Target, a bacterial small heat shock protein (SHSP) domain: MNQFRKKHPSDRVPGGLARIMVLRGVGSMFHAGNWFPAADIYETESAIIVHMDISGIKPHSLAVMVEESRVTVSGERGYAPQGTMLCIHQLEIERGYFERSISLPKAVDVSRAVSESSNGFLQITLPLRLDPGIFTIIVR

Starting design, a 63-residue minibinder: QETLKELNKLLKNDKLAPIFLDAKEPEDIAKALRRFMRLLKKRGKYKEYEKMKAFYEKFKKEN

Co-folded model of the target and the binder:
Amino acid sequence: MNQFRKKHPSDRVPGGLARIMVLRGVGSMFHAGNWFPAADIYETESAIIVHMDISGIKPHSLAVMVEESRVTVSGERGYAPQGTMLCIHQLEIERGYFERSISLPKAVDVSRAVSESSNGFLQITLPLRLDPGIFTIIVR
Amino acid sequence: QETLKELNKLLKNDKLAPIFLDAKEPEDIAKALRRFMRLLKKRGKYKEYEKMKAFYEKFKKEN
Repeated sequence: MNQFRKKHPSDRVPGGLARIMVLRGVGSMFHAGNWFPAADIYETESAIIVHMDISGIKPHSLAVMVEESRVTVSGERGYAPQGTMLCIHQLEIERGYFERSISLPKAVDVSRAVSESSNGFLQITLPLRLDPGIFTIIVR
Repeated sequence: QETLKELNKLLKNDKLAPIFLDAKEPEDIAKALRRFMRLLKKRGKYKEYEKMKAFYEKFKKEN
């Protein structure tokens, strides 16, 4: 072939980064189900907590479905550019409809599940299911 | 409000709890119900799907 092939295979990409960003911005930002908000999932003594970044999510679109071993969150982050876009330099914020299902490491008590949102975060509190085990204490 | 409590009572034996944050209009609730029905059907949870579908149809007639 030619000797211009360098050890850096991206040096000669046609159209540059600006073209790549424009093509990816249109396709990836509005494709339903290809994105979801970031979430932390952790366990306390009594519950599994899901803490999700829902900034920019339309409040009326946010819904949670709790199952014993799974929680599903759905919603939509709208797109409202300020005025007419003449030239796009970078689009990185993920937008559109999302649906995220999270498998839970332990069974939860669905009837006590609660969720609330504030300051652009959603917190889902999933109390652990209590097993009515038998406590046997042998003292000698 | 009371209609959603009826749904939760119906689904309690199937170990489901839908929670609708800040949804105030019937169409917002209807959209979420349709999305959850699709998920239940896709996951093969047909019993839960049929119960939620029956509630959804009743909800639409009343709203």

The site centers on the target strand running from A63 to E67, flanked by H60, L62 and E68. To one side lie V110 through S115 and L122; to the other, R70, T72, Y97, E99 and S101. The binder pairs a short strand with this edge, its A17 and I19 making backbone hydrogen bonds to target V66 and V64, and lays its second helix over target M65. Every structure and binding effect here comes from computation rather than measurement.

The first candidate makes the substitution I19E, at an isoleucine that bonds to the backbone of target V64 and rests against A113 and V114. It ranks far worse, and no reliable binding pose emerges. A charge probably sits badly among these nonpolar neighbors.

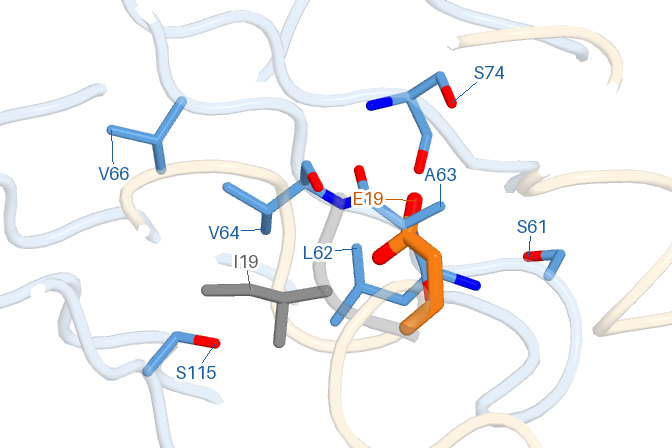
I19E overlaid on the earlier pose near target V64, V66 and S115, with the old side chain gray, the new one orange and target residues blue. Only one of the repeated predictions is pictured each time, with dashes for its possible hydrogen bonds; the text counts only contacts that most of the models share.

Next come L21F and A32P. Binder L21 sits among target L62, S115 and L122, while A32 only grazes A63. Predicted affinity increases, making this the running best. F21 keeps the leucine's partners and adds target V64, and P32 settles against A63. Either could help by filling nonpolar space.

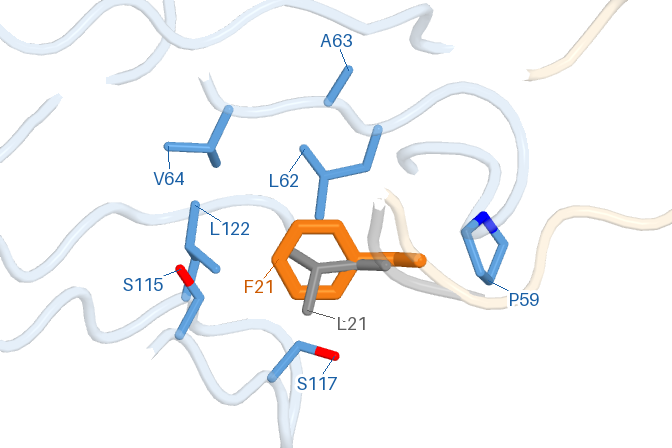
L21F among target L62, V64, S115 and L122.

D28L and R35V change the binder's second helix, where D28 touches target H60 and R35 leans on and hydrogen-bonds to Y97. The candidate ranks worse and lacks a dependable pose. Both positions trade a charged side chain for a hydrophobic one, which may suit these polar surroundings poorly, but their effects cannot be separated.

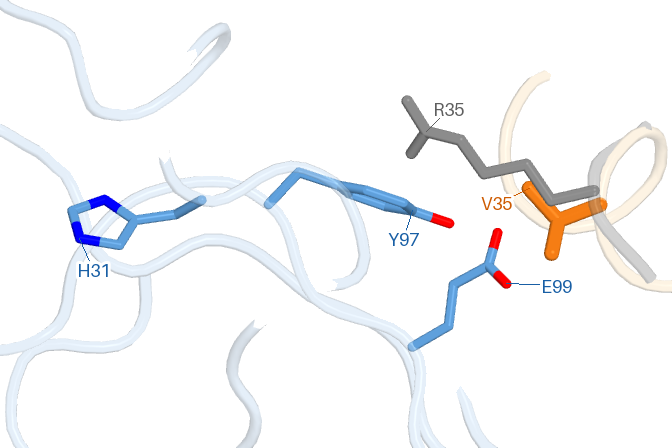
R35V near target H31, Y97 and E99.

L16I alters a binder loop residue lying against target M65 and E67. The result is a poorer predicted binder. I16 reaches only M65, and although binder I19 gains contacts, F20, P32 and F36 all lose target A63. Branching closer to the backbone may shift how this particular design sits.

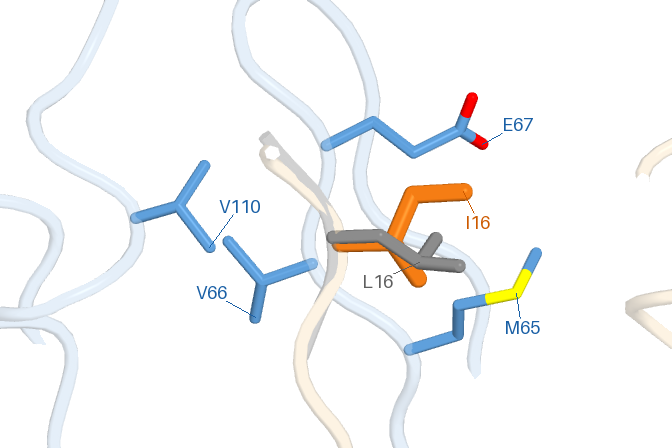
L16I beside target M65 and E67.

The next pair is I19L and R35A. In the running best, I19 bonds to the backbone of target V64 and R35 engages Y97. Predicted affinity decreases sharply, with no trustworthy pose. Leucine favors strands less than isoleucine does, which could weaken the pairing, though shortening residue 35 may also contribute.

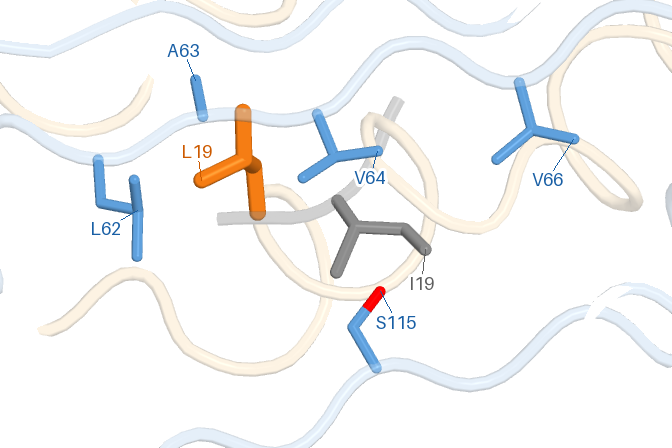
I19L overlaid on the earlier pose near target V64, V66 and S115.

P18F comes with F36L. Binder P18 hardly reaches target V64 and M65, whereas F36 covers A63, V64, M65 and T72. The ranking is essentially unchanged, and neither substitution is kept. F18 now meets M65, while L36 retains only A63, so a gain on the strand may offset a loss on the helix.

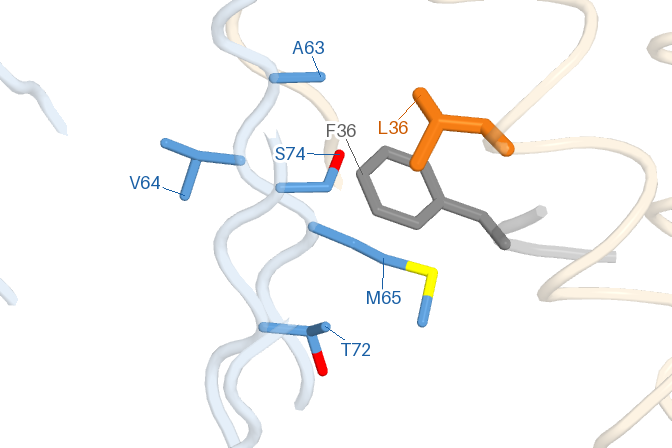
F36L facing target A63, V64, M65 and T72.

A17K lengthens a binder residue whose only contact is its backbone bond to target V66. This candidate is predicted to bind more tightly and becomes the running best. K17 preserves that bond, lies along target V110 and hydrogen-bonds to the backbone of S111 and A113. Lysine seems well suited here, with a hydrocarbon stem for the valine and an amine for backbone carbonyls beyond it.

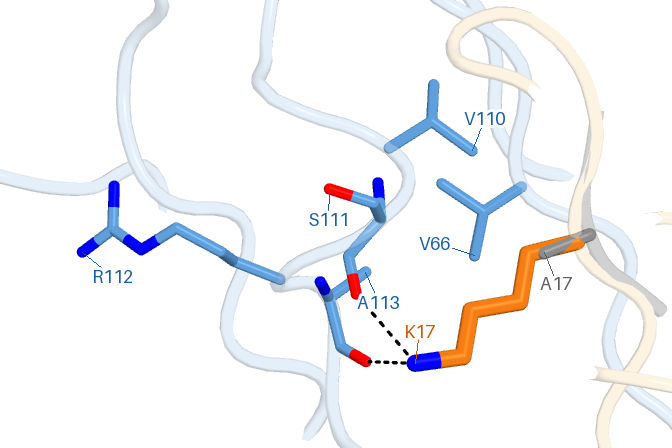
A17K with target V66, V110, S111 and A113.

L16M and L40G replace two binder leucines that touch target M65, with L16 also reaching E67. The pair is computed to be unfavorable. M16 keeps both partners, but G40 makes no lasting contact. Glycine is the likelier culprit, since it removes cover from M65 and tends to destabilize helices, though neither change is tested alone.

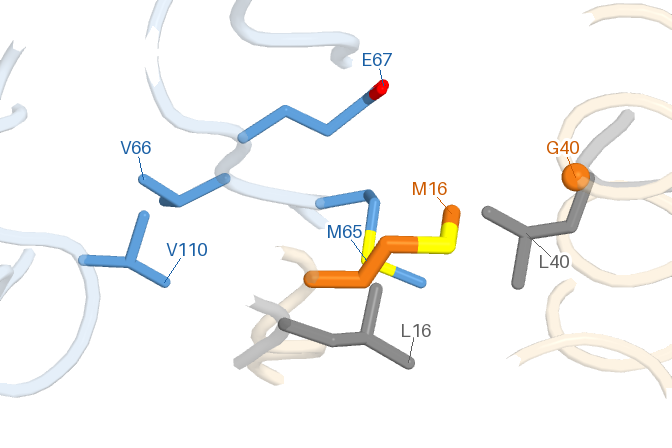
L16M and L40G around target M65 and E67.

K17V replaces the binder lysine that contacts target V66, V110, S111 and A113. Predicted affinity decreases. Valine keeps the V66 backbone bond and the V110 contact but cannot hydrogen-bond to S111 and A113, suggesting that the lysine's polar tip earns its place.

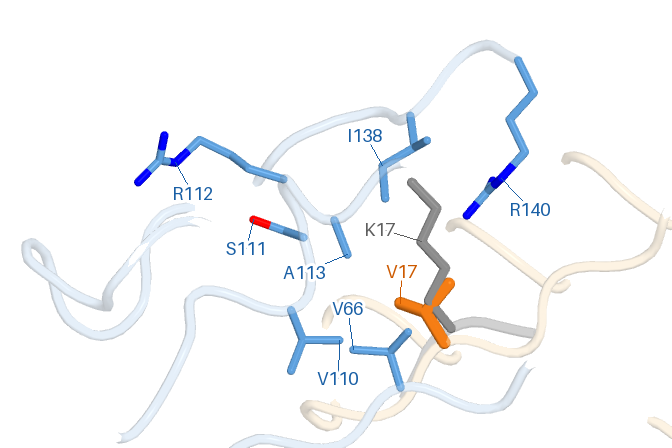
K17V with target V66, V110, S111 and A113.

F21I and L39I follow. Binder F21 touches target L62, V64, S115, E116 and L122, and L39 touches E99. The candidate ranks better and takes over as the running best. I21 contacts fewer residues but forms a backbone hydrogen bond with target L62, while I39 adds M65. Nearby, binder D22 and K24 engage target H60. Longer strand pairing is a plausible explanation, although either substitution could be responsible.

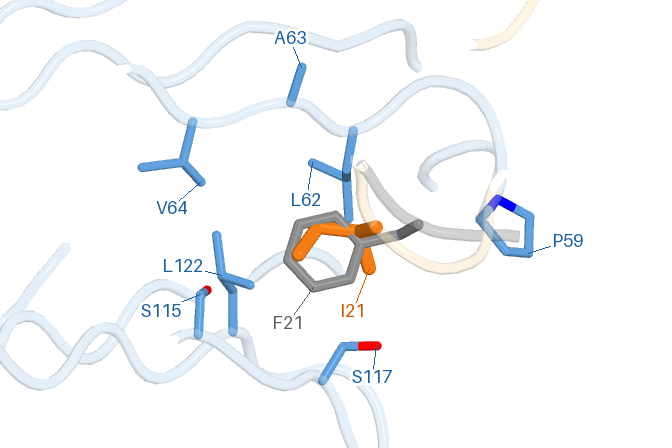
F21I among target L62, V64, S115 and L122.

K15L, I21F and K24L arrive together. Binder K15 forms a salt bridge with target E68, I21 pairs with L62, and K24 lies against H60. The design is predicted to bind much more weakly. Both leucines make only glancing contact, and F21 regains target V64 but loses the backbone bond to L62. Binder D22 also lets go of H60. Loosening both ends of the strand at once may explain the size of the drop.

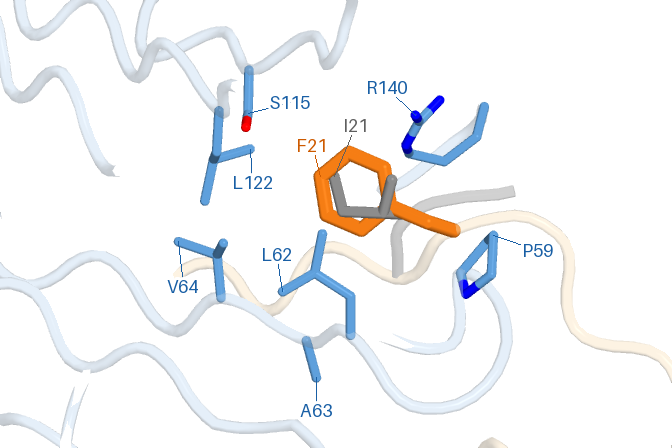
I21F among target L62, V64, S115 and L122.

Another candidate combines L16I, P18F and R35D. Binder L16 touches target M65 and E67, P18 skims V64 and M65, and R35 rests on Y97. The combination is computed to be favorable and is carried forward. I16 and F18 both contact M65, D35 stays against Y97, and binder F36 extends to target T72 and S74. Fuller cover of M65 may help, but no single change can take the credit. L16I ranked worse alone, so its effect either depends on context or is outweighed here.

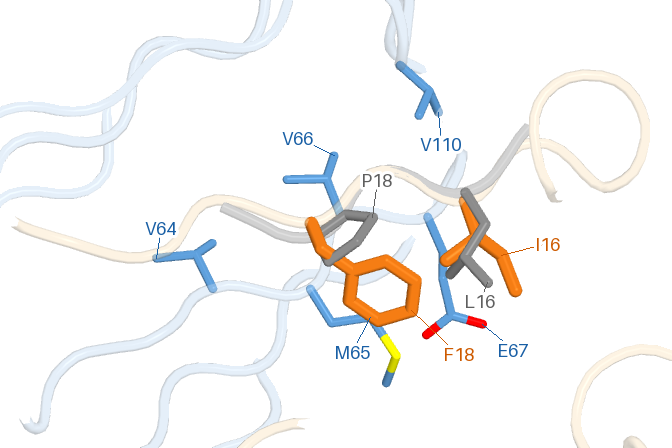
L16I and P18F beside target V64, M65 and E67.

K15M, K31E and L40E change binder residues that respectively touch target E68, brush Y97 and cover M65. This is a far poorer predicted binder. M15 shifts to target V110, and E31 has no stable partner. E40 still touches M65 and forms a salt bridge with target R70, but it also sits near E67, which loses its salt bridge to binder K45. Repulsion there and the loss of lysine beside E68 are both plausible costs.

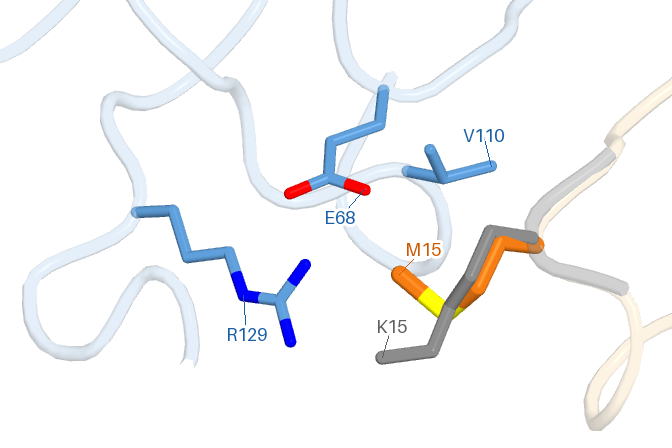
K15M near target E68, V110 and R129.

L4T and E48Q fall in the binder's first and third helices, where neither original residue consistently touches the target. Predicted affinity increases, and both join the running best. The new residues also stay clear of the target, so the contacts do not explain the gain.

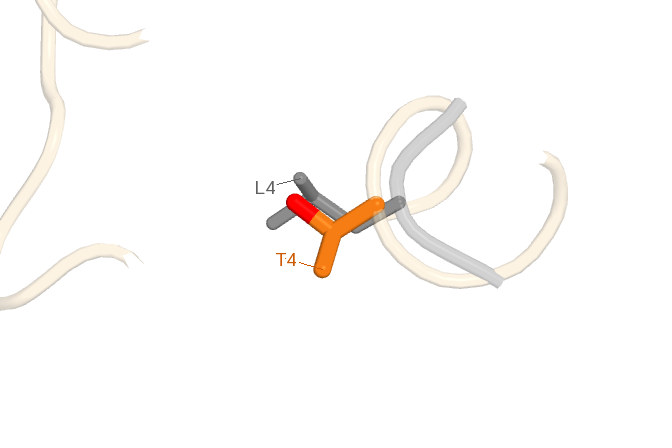
L4T, with no target residue close enough to draw.

Next are K17H and R38K. Binder K17 contacts target V66, V110, S111 and A113, while R38 hydrogen-bonds to Y97 and forms a salt bridge with E99. The candidate ranks about level and is set aside. H17 holds V66, V110 and S111 but drops the lysine's extra hydrogen bonds, and K38 loses both partners. Those bonds are apparently not essential here, and histidine's contact with S111, which valine lacked, may partly compensate.

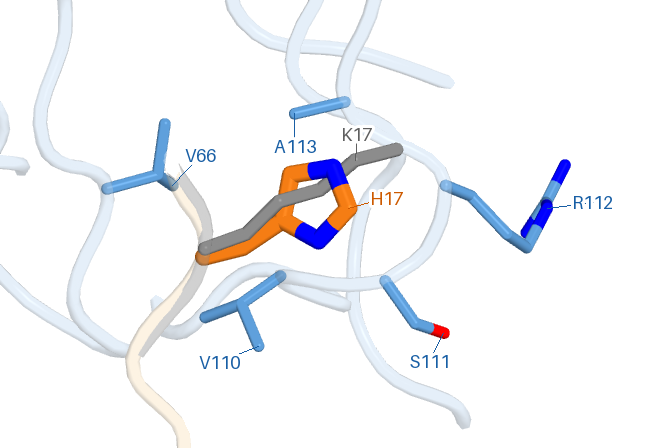
K17H with target V66, V110, S111 and A113.

F20M and D28S replace a binder ring resting on target A63 and an aspartate now only just within reach of H60. The candidate ranks far worse. M20 scarcely meets L62 or A63, S28 remains marginal, and binder D22 and K24 both lose target H60. The ring may brace this end of the strand, though D28 could also matter through the binder's own fold.

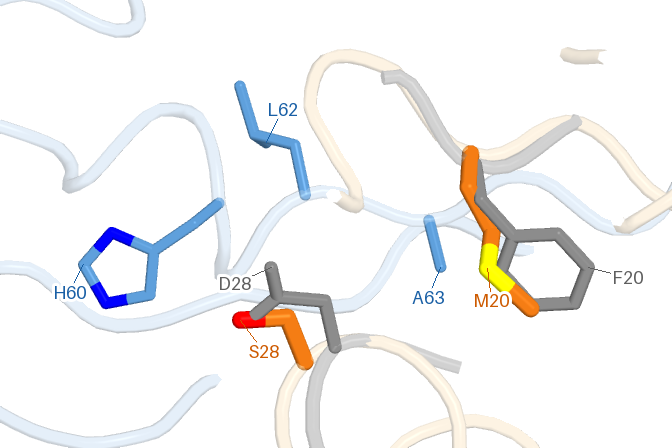
F20M and D28S near target H60, L62 and A63.

Q1N changes the binder's first residue, which is clear of the target, and K24E reverses the charge on a residue touching target H60. Predicted affinity holds roughly steady, and the running best stays. N1 remains out of contact and E24 still lies against H60, suggesting that this contact does not need a positive charge.

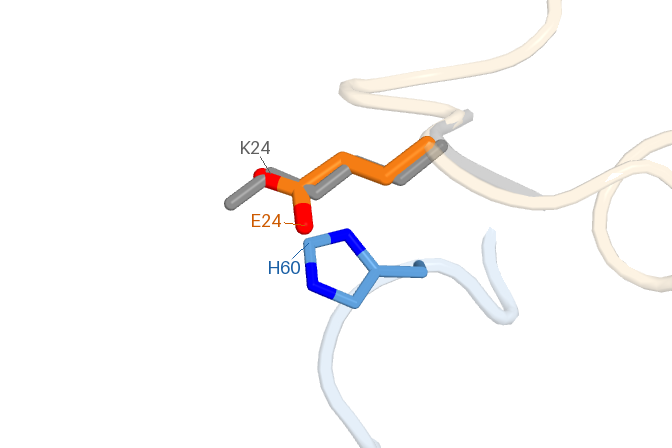
K24E beside target H60.

F18L and I39L put leucine where binder F18 meets target M65 and I39 meets E99. The ranking hardly moves, and neither is adopted. Each leucine keeps its predecessor's partner, although binder R38 and R43 lose hydrogen bonds to target Y97 and T72. Both positions seem to accept more than one hydrophobic shape.

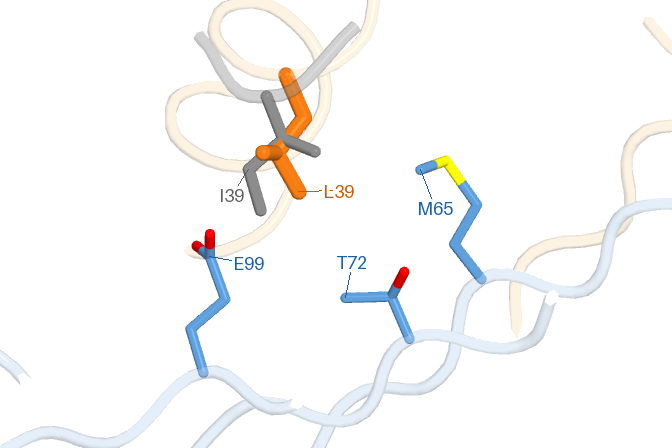
I39L near target M65, T72 and E99.

The best design overall carries L4T, L16I, A17K, P18F, L21I, A32P, R35D, L39I and E48Q. It ranks far better than the start, and its interface is predicted with confidence.

Final design: QETTKELNKLLKNDKIKFIFIDAKEPEDIAKPLRDFMRILKKRGKYKQYEKMKAFYEKFKKEN

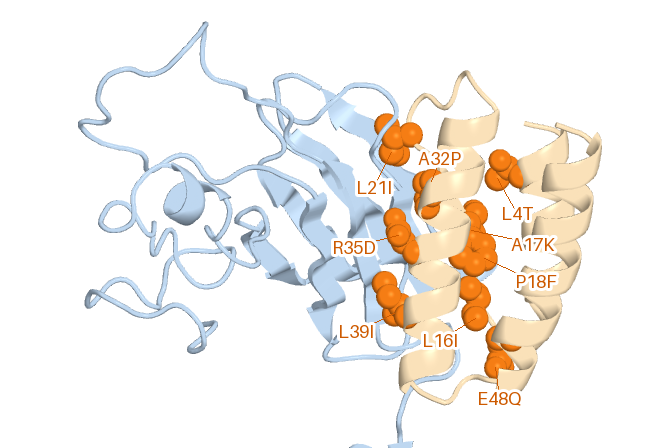
The final complex, with the target pale blue, the binder pale orange and side chains that differ from the start as orange spheres.

For this target, the predictions favor a binder strand whose residues 17, 19 and 21 pair with the backbone of target V66, V64 and L62. Lysine suits position 17, reaching past target V110 to S111 and A113, and histidine appears tolerable. Isoleucine is favored at 19, and at 21, where it also meets target L122. Around target A63 and M65, the predictions favor nonpolar cover from binder positions 16, 18, 20, 32, 36 and 40, with a ring retained at 20. At the rim, the best design keeps binder K15 beside target E68 and R43 bridging to E67 and bonding to T72 and S101, while positions 18, 24, 38 and 39 show some latitude.

The clearest things to avoid are glutamate at binder position 19 and valine in place of K17. With less certainty, since these changes came in combinations, the predictions also disfavor leucine at 19, hydrophobic replacements for K15, methionine at 20, replacing D28, valine or alanine at 35, and glycine or glutamate at 40.